Tuning a helical minibinder against a Pseudoxanthomonas Hpt domain

The surface covered by this binder was a mostly helical patch of an Hpt domain-containing protein from Pseudoxanthomonas. Leucine, isoleucine, valine and phenylalanine side chains made much of it hydrophobic, with polar and charged groups alongside. The 63-residue minibinder lay against it using its second and third helices.

Target sequence: MKMGREQTPPYPVLAALLGGDGRKMRSILRVFHLSVSKDIEAIEQAAARGQWFVVLRLAHRISIGCRQIGEERMAEELISDVVSAIECARTGAGSFARQFRGARHGLIQVLNLAEAYAAADELDSVA

Starting binder sequence: VTVEELERMAEKYKKYAHLAFLVALAKETLVYINSQGGKASPEVMRRFDNRYGNVKKYARLAD

The predicted pose of the binder on its target:
Amino acid sequence: MKMGREQTPPYPVLAALLGGDGRKMRSILRVFHLSVSKDIEAIEQAAARGQWFVVLRLAHRISIGCRQIGEERMAEELISDVVSAIECARTGAGSFARQFRGARHGLIQVLNLAEAYAAADELDSVA
Amino acid sequence: VTVEELERMAEKYKKYAHLAFLVALAKETLVYINSQGGKASPEVMRRFDNRYGNVKKYARLAD
């Protein structure tokens, strides 16, 4: 049960880029969280207007950020899911919002982990 | 690129959250690389180069 959660290094890619500096990692993850949160909202707004090139550009932007913190699977799945969601919306097979829901949920989980990590050391930093 | 230039970009583009993230990560990575005398791993060096390339791309679009 415990094999993956606590033994998975938190953000090993980011740690490698920052020399393991926890304060810097938390700062970067907070900015990541803000950036992705805004881009998710922007995707939904663009999709509601049928601006599919904008949707894909925003998804690509999020995927770049995910890769930078080591969320490679989410980055790949996001692009695949958004392309499929656009196709569903354009062909009338379903709404973008419904097809995007799985990817949106995955992104929210990534954001929740980043927020939890960024908050975890605040108790130690409060002086 | 220099840490000072990245710091100026951080201030200039702070209202664009995606740029703020990319610039912040690029700056802190360069600070780390410099602290190692420029001898960070090939993976770190490659990721920094890619990151800074994205910074330049999105900065150009913001201008």

None of these binders was made or assayed, so all structures and binding effects are predictions.

In the starting model, binder helix 2 placed Ala17 against target Leu34 and Ser35, His18 against target Arg61, and Phe21 and Leu25 around target Ile28. Further along, binder Glu28 paired with target Lys24, while binder Thr29 and Tyr32 covered the target from Leu17 to Gly19. Binder helix 3 contributed Val44, Arg47, Arg51 and Tyr58. Every mutation below was in the binder, and each mutant was built from and compared with the incumbent, meaning the best design up to that point.

1. Leu25 to Lys, Val44 to Ile and Tyr58 to Asn were together predicted to be strongly deleterious. Leu25 had rested on target Leu17, Ile28 and Gln68, Val44 on target Ala16, and Tyr58 on target Arg61. The mutant could not be placed reliably, so its contacts were unknown. Burying a lysine charge among hydrophobic groups was a plausible cause, although the mutations were not separated.

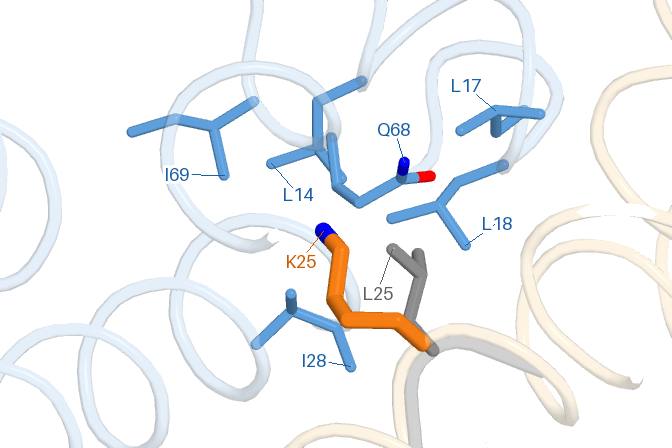
Leu25 to Lys is overlaid on the incumbent's pose near target Leu17, Ile28 and Gln68, with the old side chain gray, the new one orange and target residues blue. Here and below, any dashes link polar atoms that lie close in one sampled model; the text goes by what most predictions agree on, which may be fewer bonds.

2. Ala17 to Val, Glu28 to Pro and Tyr58 to Gln were predicted to impair binding severely. No dependable complex emerged. Proline could not keep the salt bridge from Glu28 to target Lys24 and, lacking an amide hydrogen, may have distorted helix 2. The other mutations could also have contributed.

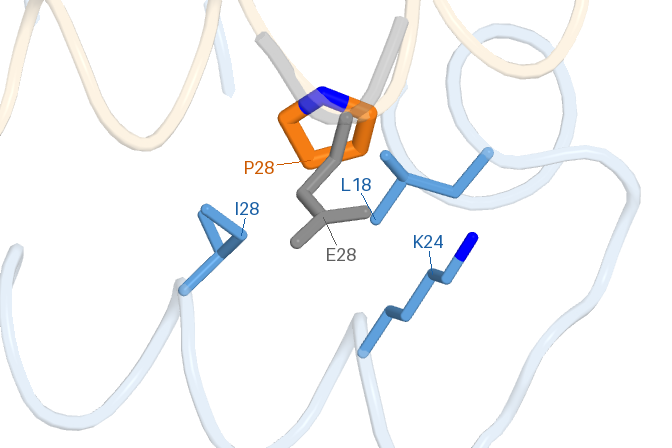
Glu28 to Pro is superimposed on the incumbent's pose beside target Leu18, Lys24 and Ile28.

3. For Glu28 to Lys with Tyr58 to Trp, the prediction was strongly deleterious. The binding geometry became uncertain. Lysine would have faced target Lys24 with a like charge, and tryptophan would have needed more room beside target Arg61, so either might have been responsible.

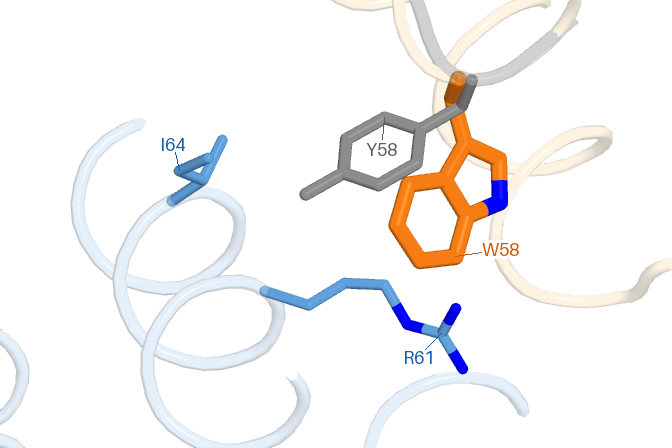
Tyr58 to Trp is laid over the incumbent's pose next to target Arg61 and Ile64.

4. Phe21 to Leu was predicted to impair binding greatly. The ring had sat among target Ile28, Val31, Phe32, Gly65, Gln68 and Ile69, and without it the binder had no well-defined position. Leucine is also hydrophobic, which suggested that this pocket needed the size and flat shape of the ring.

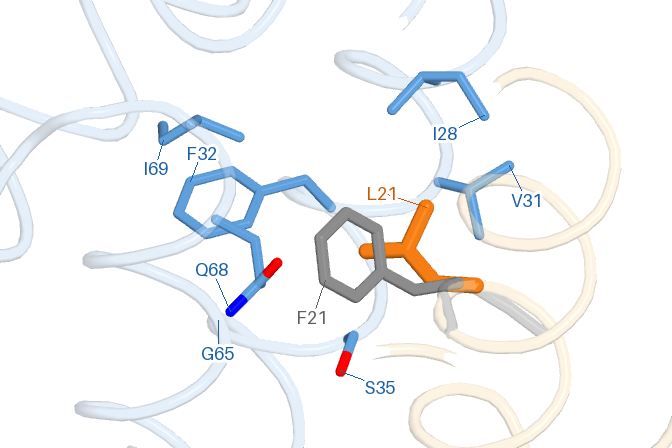
Phe21 to Leu appears in the incumbent's pose among target Ile28, Val31, Phe32, Gly65 and Ile69.

5. Combining Phe21 to Val, Tyr32 to Arg and Arg51 to Ala was predicted to be highly deleterious. The mutant, which had no trustworthy docking arrangement, lacked the pocket ring, the tyrosine over target Leu18 and Gly19, and the arginine that had hydrogen-bonded to target Gln68. Given mutant 4, shrinking Phe21 may have been enough.

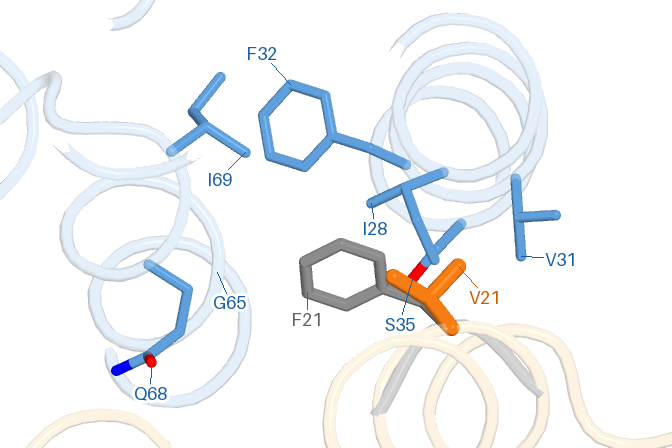
Phe21 to Val is overlaid on the incumbent's pose with target Val31, Phe32, Gly65 and Ile69.

6. Ala17 to Val, Phe21 to Leu and Glu28 to Met were predicted to impair binding sharply. Again the model settled on no clear complex. The leucine had done the same alone, so little could be learned about extra bulk against target Leu34 and Ser35 or about losing the salt bridge to target Lys24.

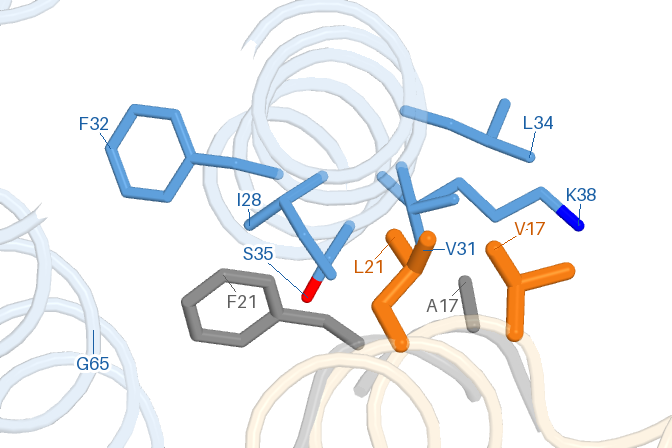
Phe21 to Leu and Ala17 to Val are drawn in the incumbent's pose near target Val31, Phe32, Leu34 and Ser35.

7. His18 to Phe was predicted to be strongly beneficial, and this mutant replaced the starting design as incumbent. Histidine had leaned only on target Arg61. Phenylalanine kept that contact and reached target Ile64, and a backbone hydrogen bond to target Ser35 appeared. The larger, less polar ring probably made a better partner for the isoleucine and the hydrocarbon stem of the arginine.

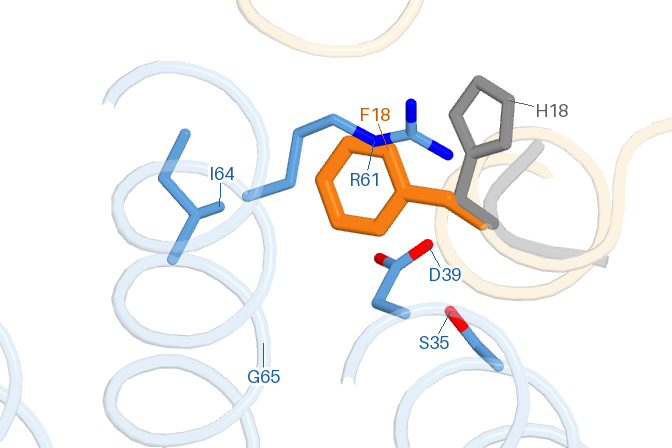
His18 to Phe is shown with target Ser35, Arg61 and Ile64.

8. Phe18 to Ile was predicted to be strongly deleterious. Where the ring had covered target Arg61 and Ile64, no contacts could now be assigned with confidence. Hydrophobicity alone was apparently insufficient, perhaps because a shorter, beta-branched side chain could not span the same surface.

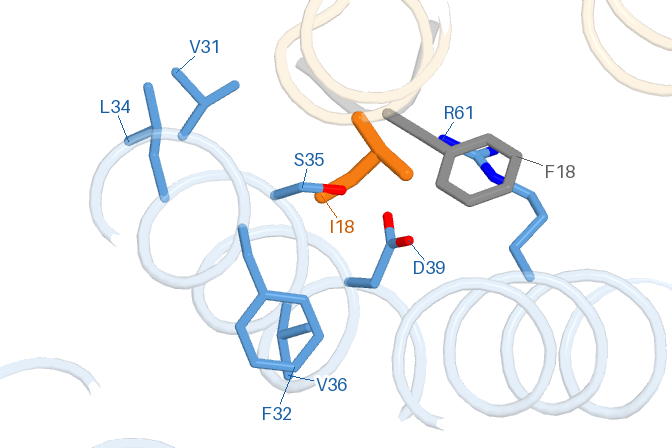
Phe18 to Ile is superimposed on the incumbent's pose near target Ser35, Asp39 and Arg61.

9. Pairing Phe18 to Ile with Leu25 to Arg was predicted to impair binding severely. In the incumbent, Leu25 touched target Leu14, Ile28 and Gln68, whereas the mutant had no credible placement. Because Ile18 was already damaging alone, the arginine's share could not be judged from this pair.

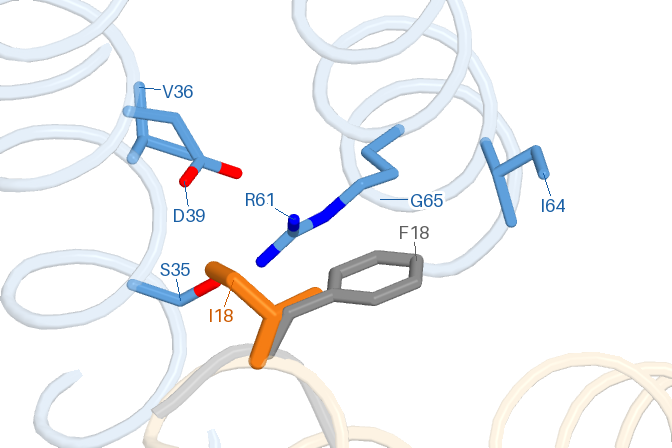
Phe18 to Ile is laid over the incumbent's pose beside target Arg61, Ile64 and Gly65.

10. Leu25 to Arg on its own was predicted to be highly deleterious. This mutation sufficed to leave the complex unresolved. The likely reason was that a long, charged side chain would have to shed water to sit against target Leu14 and Ile28, which offered no compensating charge.

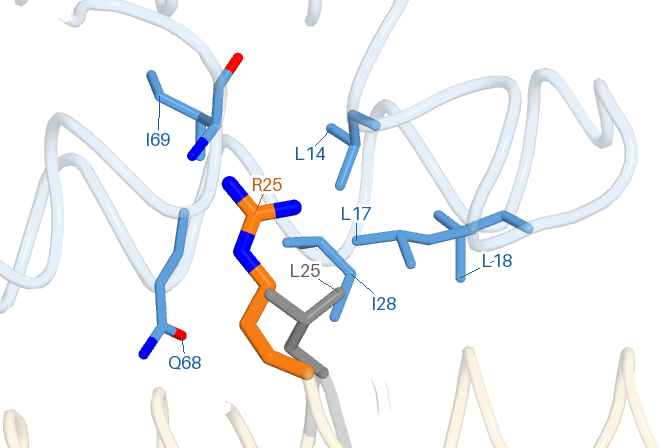
Leu25 to Arg appears in the incumbent's pose among target Leu14, Leu17, Leu18 and Ile28.

11. Lys15 to Asp with Asn54 to His was predicted to improve binding, and both mutations entered the incumbent. Loop position 15 had no persistent target contact before or after. Asn54 had only grazed target Ile64 and Gln68, whereas histidine settled onto that isoleucine. The unchanged binder Tyr16 also gained packing and a hydrogen bond with target Arg61. The benefit could have been direct or indirect, and neither mutation was tested alone.

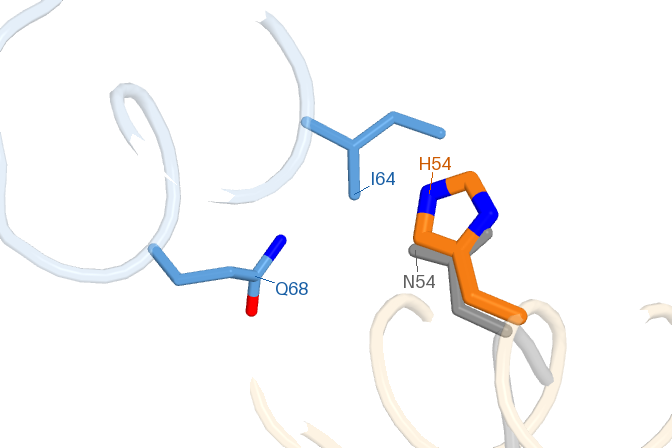
Asn54 to His is shown beside target Ile64 and Gln68.

12. Val44 to Glu was predicted to impair binding greatly. Valine had covered target Ala16 and Leu17, but glutamate found no lasting partner, as might be expected of a charge facing nonpolar groups. Binder Thr29 lost its hydrogen bond to the backbone of target Leu17, and binder Leu25 and Arg47 left target Leu14 and Val13, respectively. Binder Arg51 picked up target Leu17, a further sign that the interface had shifted.

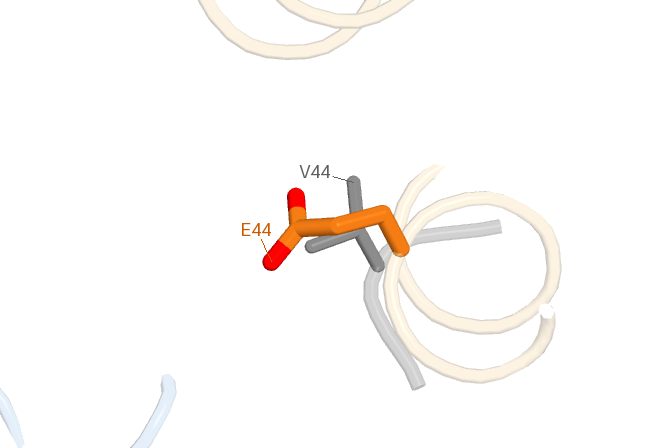
Val44 to Glu is shown with the incumbent laid onto the mutant's pose.

13. Ala20 to Tyr with Arg47 to Asn was predicted to be neutral, and neither was kept. Tyrosine turned a marginal contact with target Val31 into real packing. Asparagine retained target Leu17 but gave up target Val13 and the salt bridge to target Glu72, while binder Phe21 lost target Ile69. Gains and losses may have cancelled, or each may have mattered little.

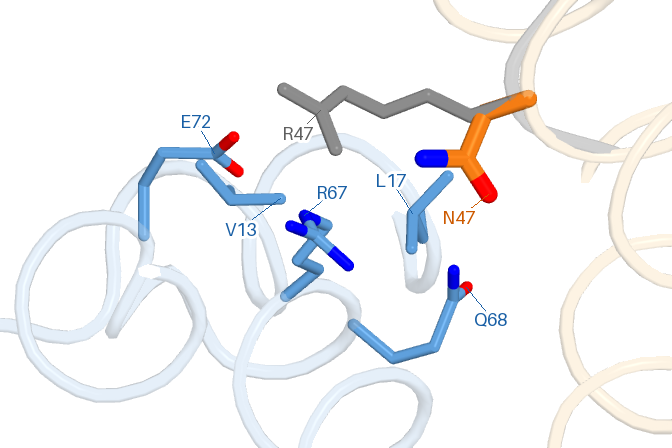
Arg47 to Asn is drawn with target Val13, Leu17 and Glu72.

14. For Tyr32 to Gln, the predicted effect was strongly deleterious. Tyrosine had lain across target Leu18 and Gly19, and the mutant could not be positioned with any certainty. Glycine leaves its backbone accessible to a flat ring, and a flexible, polar glutamine was presumably a poor substitute.

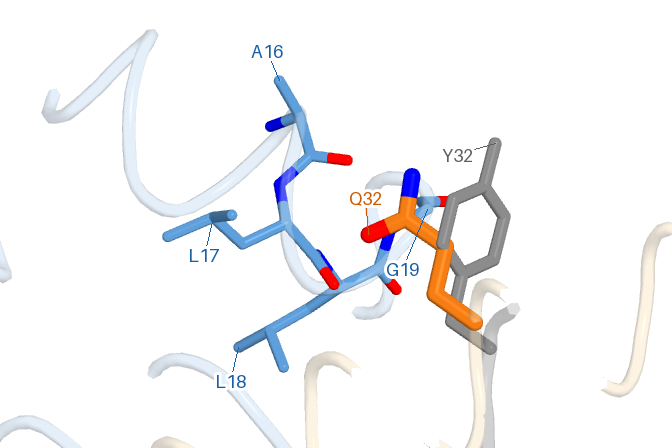
Tyr32 to Gln is overlaid on the incumbent's pose near target Leu17, Leu18 and Gly19.

15. Leu22 to Ser together with Leu25 to Ile was predicted to impair binding severely. Leu22 had pressed against target Gln68, which serine hardly reached. Position 25 kept target Leu14 and Ile28 and exchanged target Leu18 for Gln68. Target Leu17 lost its hydrogen bond from binder Thr29 and its contact with binder Val44, meeting binder Tyr32 and Arg51 instead. The Arg51 hydrogen bond also moved to the backbone of target Gln68. Lost bulk at position 22 was a possible cause, but was not isolated.

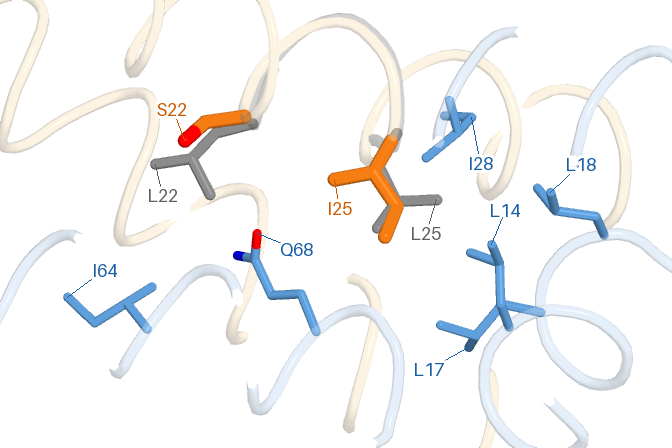
Leu25 to Ile and Leu22 to Ser are shown with target Leu14, Leu18, Ile28 and Gln68.

16. Ala24 to Ser plus His54 to Phe was predicted to be highly deleterious. Position 24 lost its faint contact with target Ile28, and position 54 moved from target Ile64 to target Val13 and Leu17. Binder Tyr16 and Thr29 lost their hydrogen bonds, and binder Leu25 parted from target Leu14. Such different partners suggested a rearranged complex, which either mutation might have prompted.

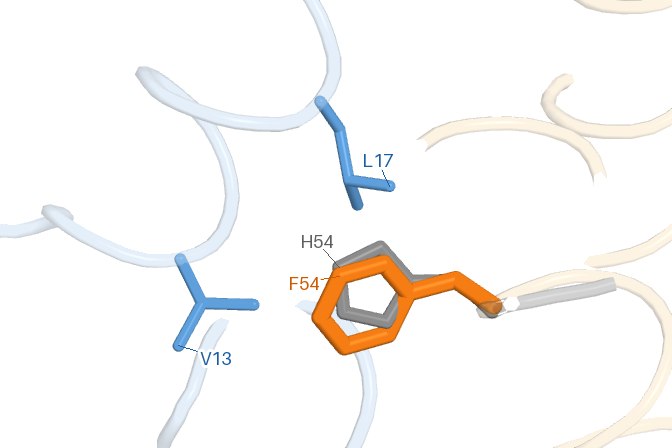
His54 to Phe appears near target Val13 and Leu17, with the incumbent laid onto the mutant's pose.

17. Tyr16 to Arg, Leu25 to Ile and Arg51 to Gly were jointly predicted to be beneficial, and all were carried forward. Ile25 contacted target Leu14, Leu17, Ile28 and Gln68, giving up target Leu18. Arg16 did not keep the tyrosine's hold on target Arg61, Gly51 merely brushed target Gln68 where arginine had hydrogen-bonded, and binder Thr29 lost its hydrogen bond too. These contacts did not readily explain the gain. Nor could Ile25 take the credit, since it was never tested alone and also occurred in mutant 15.

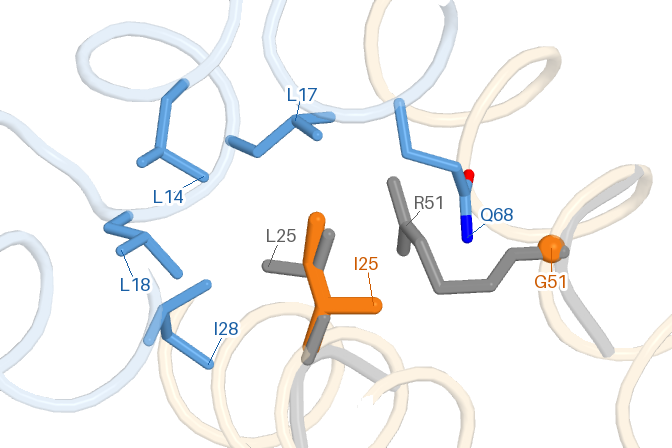
Leu25 to Ile and Arg51 to Gly are drawn with target Leu14, Leu17, Ile28 and Gln68.

18. Arg47 to Asp was predicted to be neutral, leaving the incumbent in place. Aspartate stayed against target Leu17 but lost target Val13 and the salt bridge to target Glu72. As even charge reversal was tolerated, that bridge probably contributed little, consistent with mutant 13.

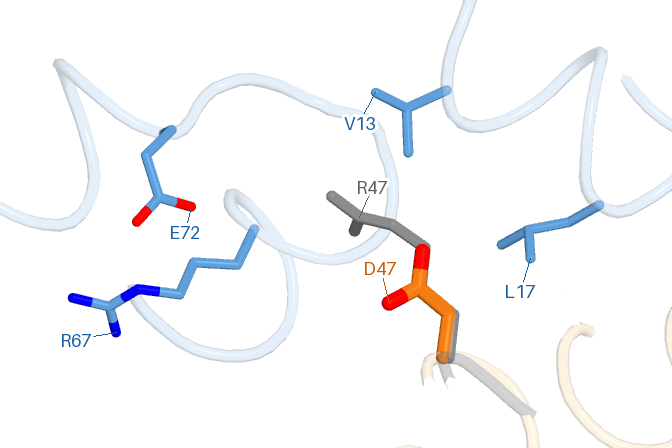
Arg47 to Asp is shown with target Val13, Leu17, Arg67 and Glu72.

The best design overall was mutant 17, which had a confidently modelled interface and was predicted to bind far better than the start. It carried Lys15 to Asp, Tyr16 to Arg, His18 to Phe, Leu25 to Ile, Arg51 to Gly and Asn54 to His.

Final binder sequence: VTVEELERMAEKYKDRAFLAFLVAIAKETLVYINSQGGKASPEVMRRFDNGYGHVKKYARLAD

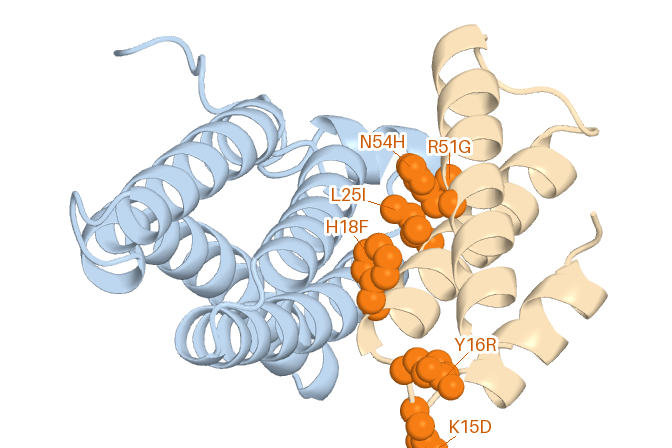
The final complex is shown with the target pale blue, the binder pale orange and side chains that differ from the start as orange spheres.

Against this target, the predictions favored an aromatic, hydrophobic face on binder helix 2. That meant Phe18 over target Arg61 and Ile64, Phe21 in the pocket around target Val31, Phe32 and Gly65, and Tyr32 across target Leu18 and Gly19. They also favored aliphatic side chains, with leucine or isoleucine at binder position 25 and valine at 44, facing the target helix that carried Leu14 to Leu17. Binder Ala17, Glu28, His54 and Tyr58 remained at the interface, but those positions were only varied in combinations, so their requirements were less certain. The salt bridge from binder Arg47 and the hydrogen bond from binder Arg51 appeared dispensable. The changes the predictions most clearly disfavored were replacing the rings at binder positions 18, 21 or 32 with nonaromatic side chains, and putting a charge at 25 or 44.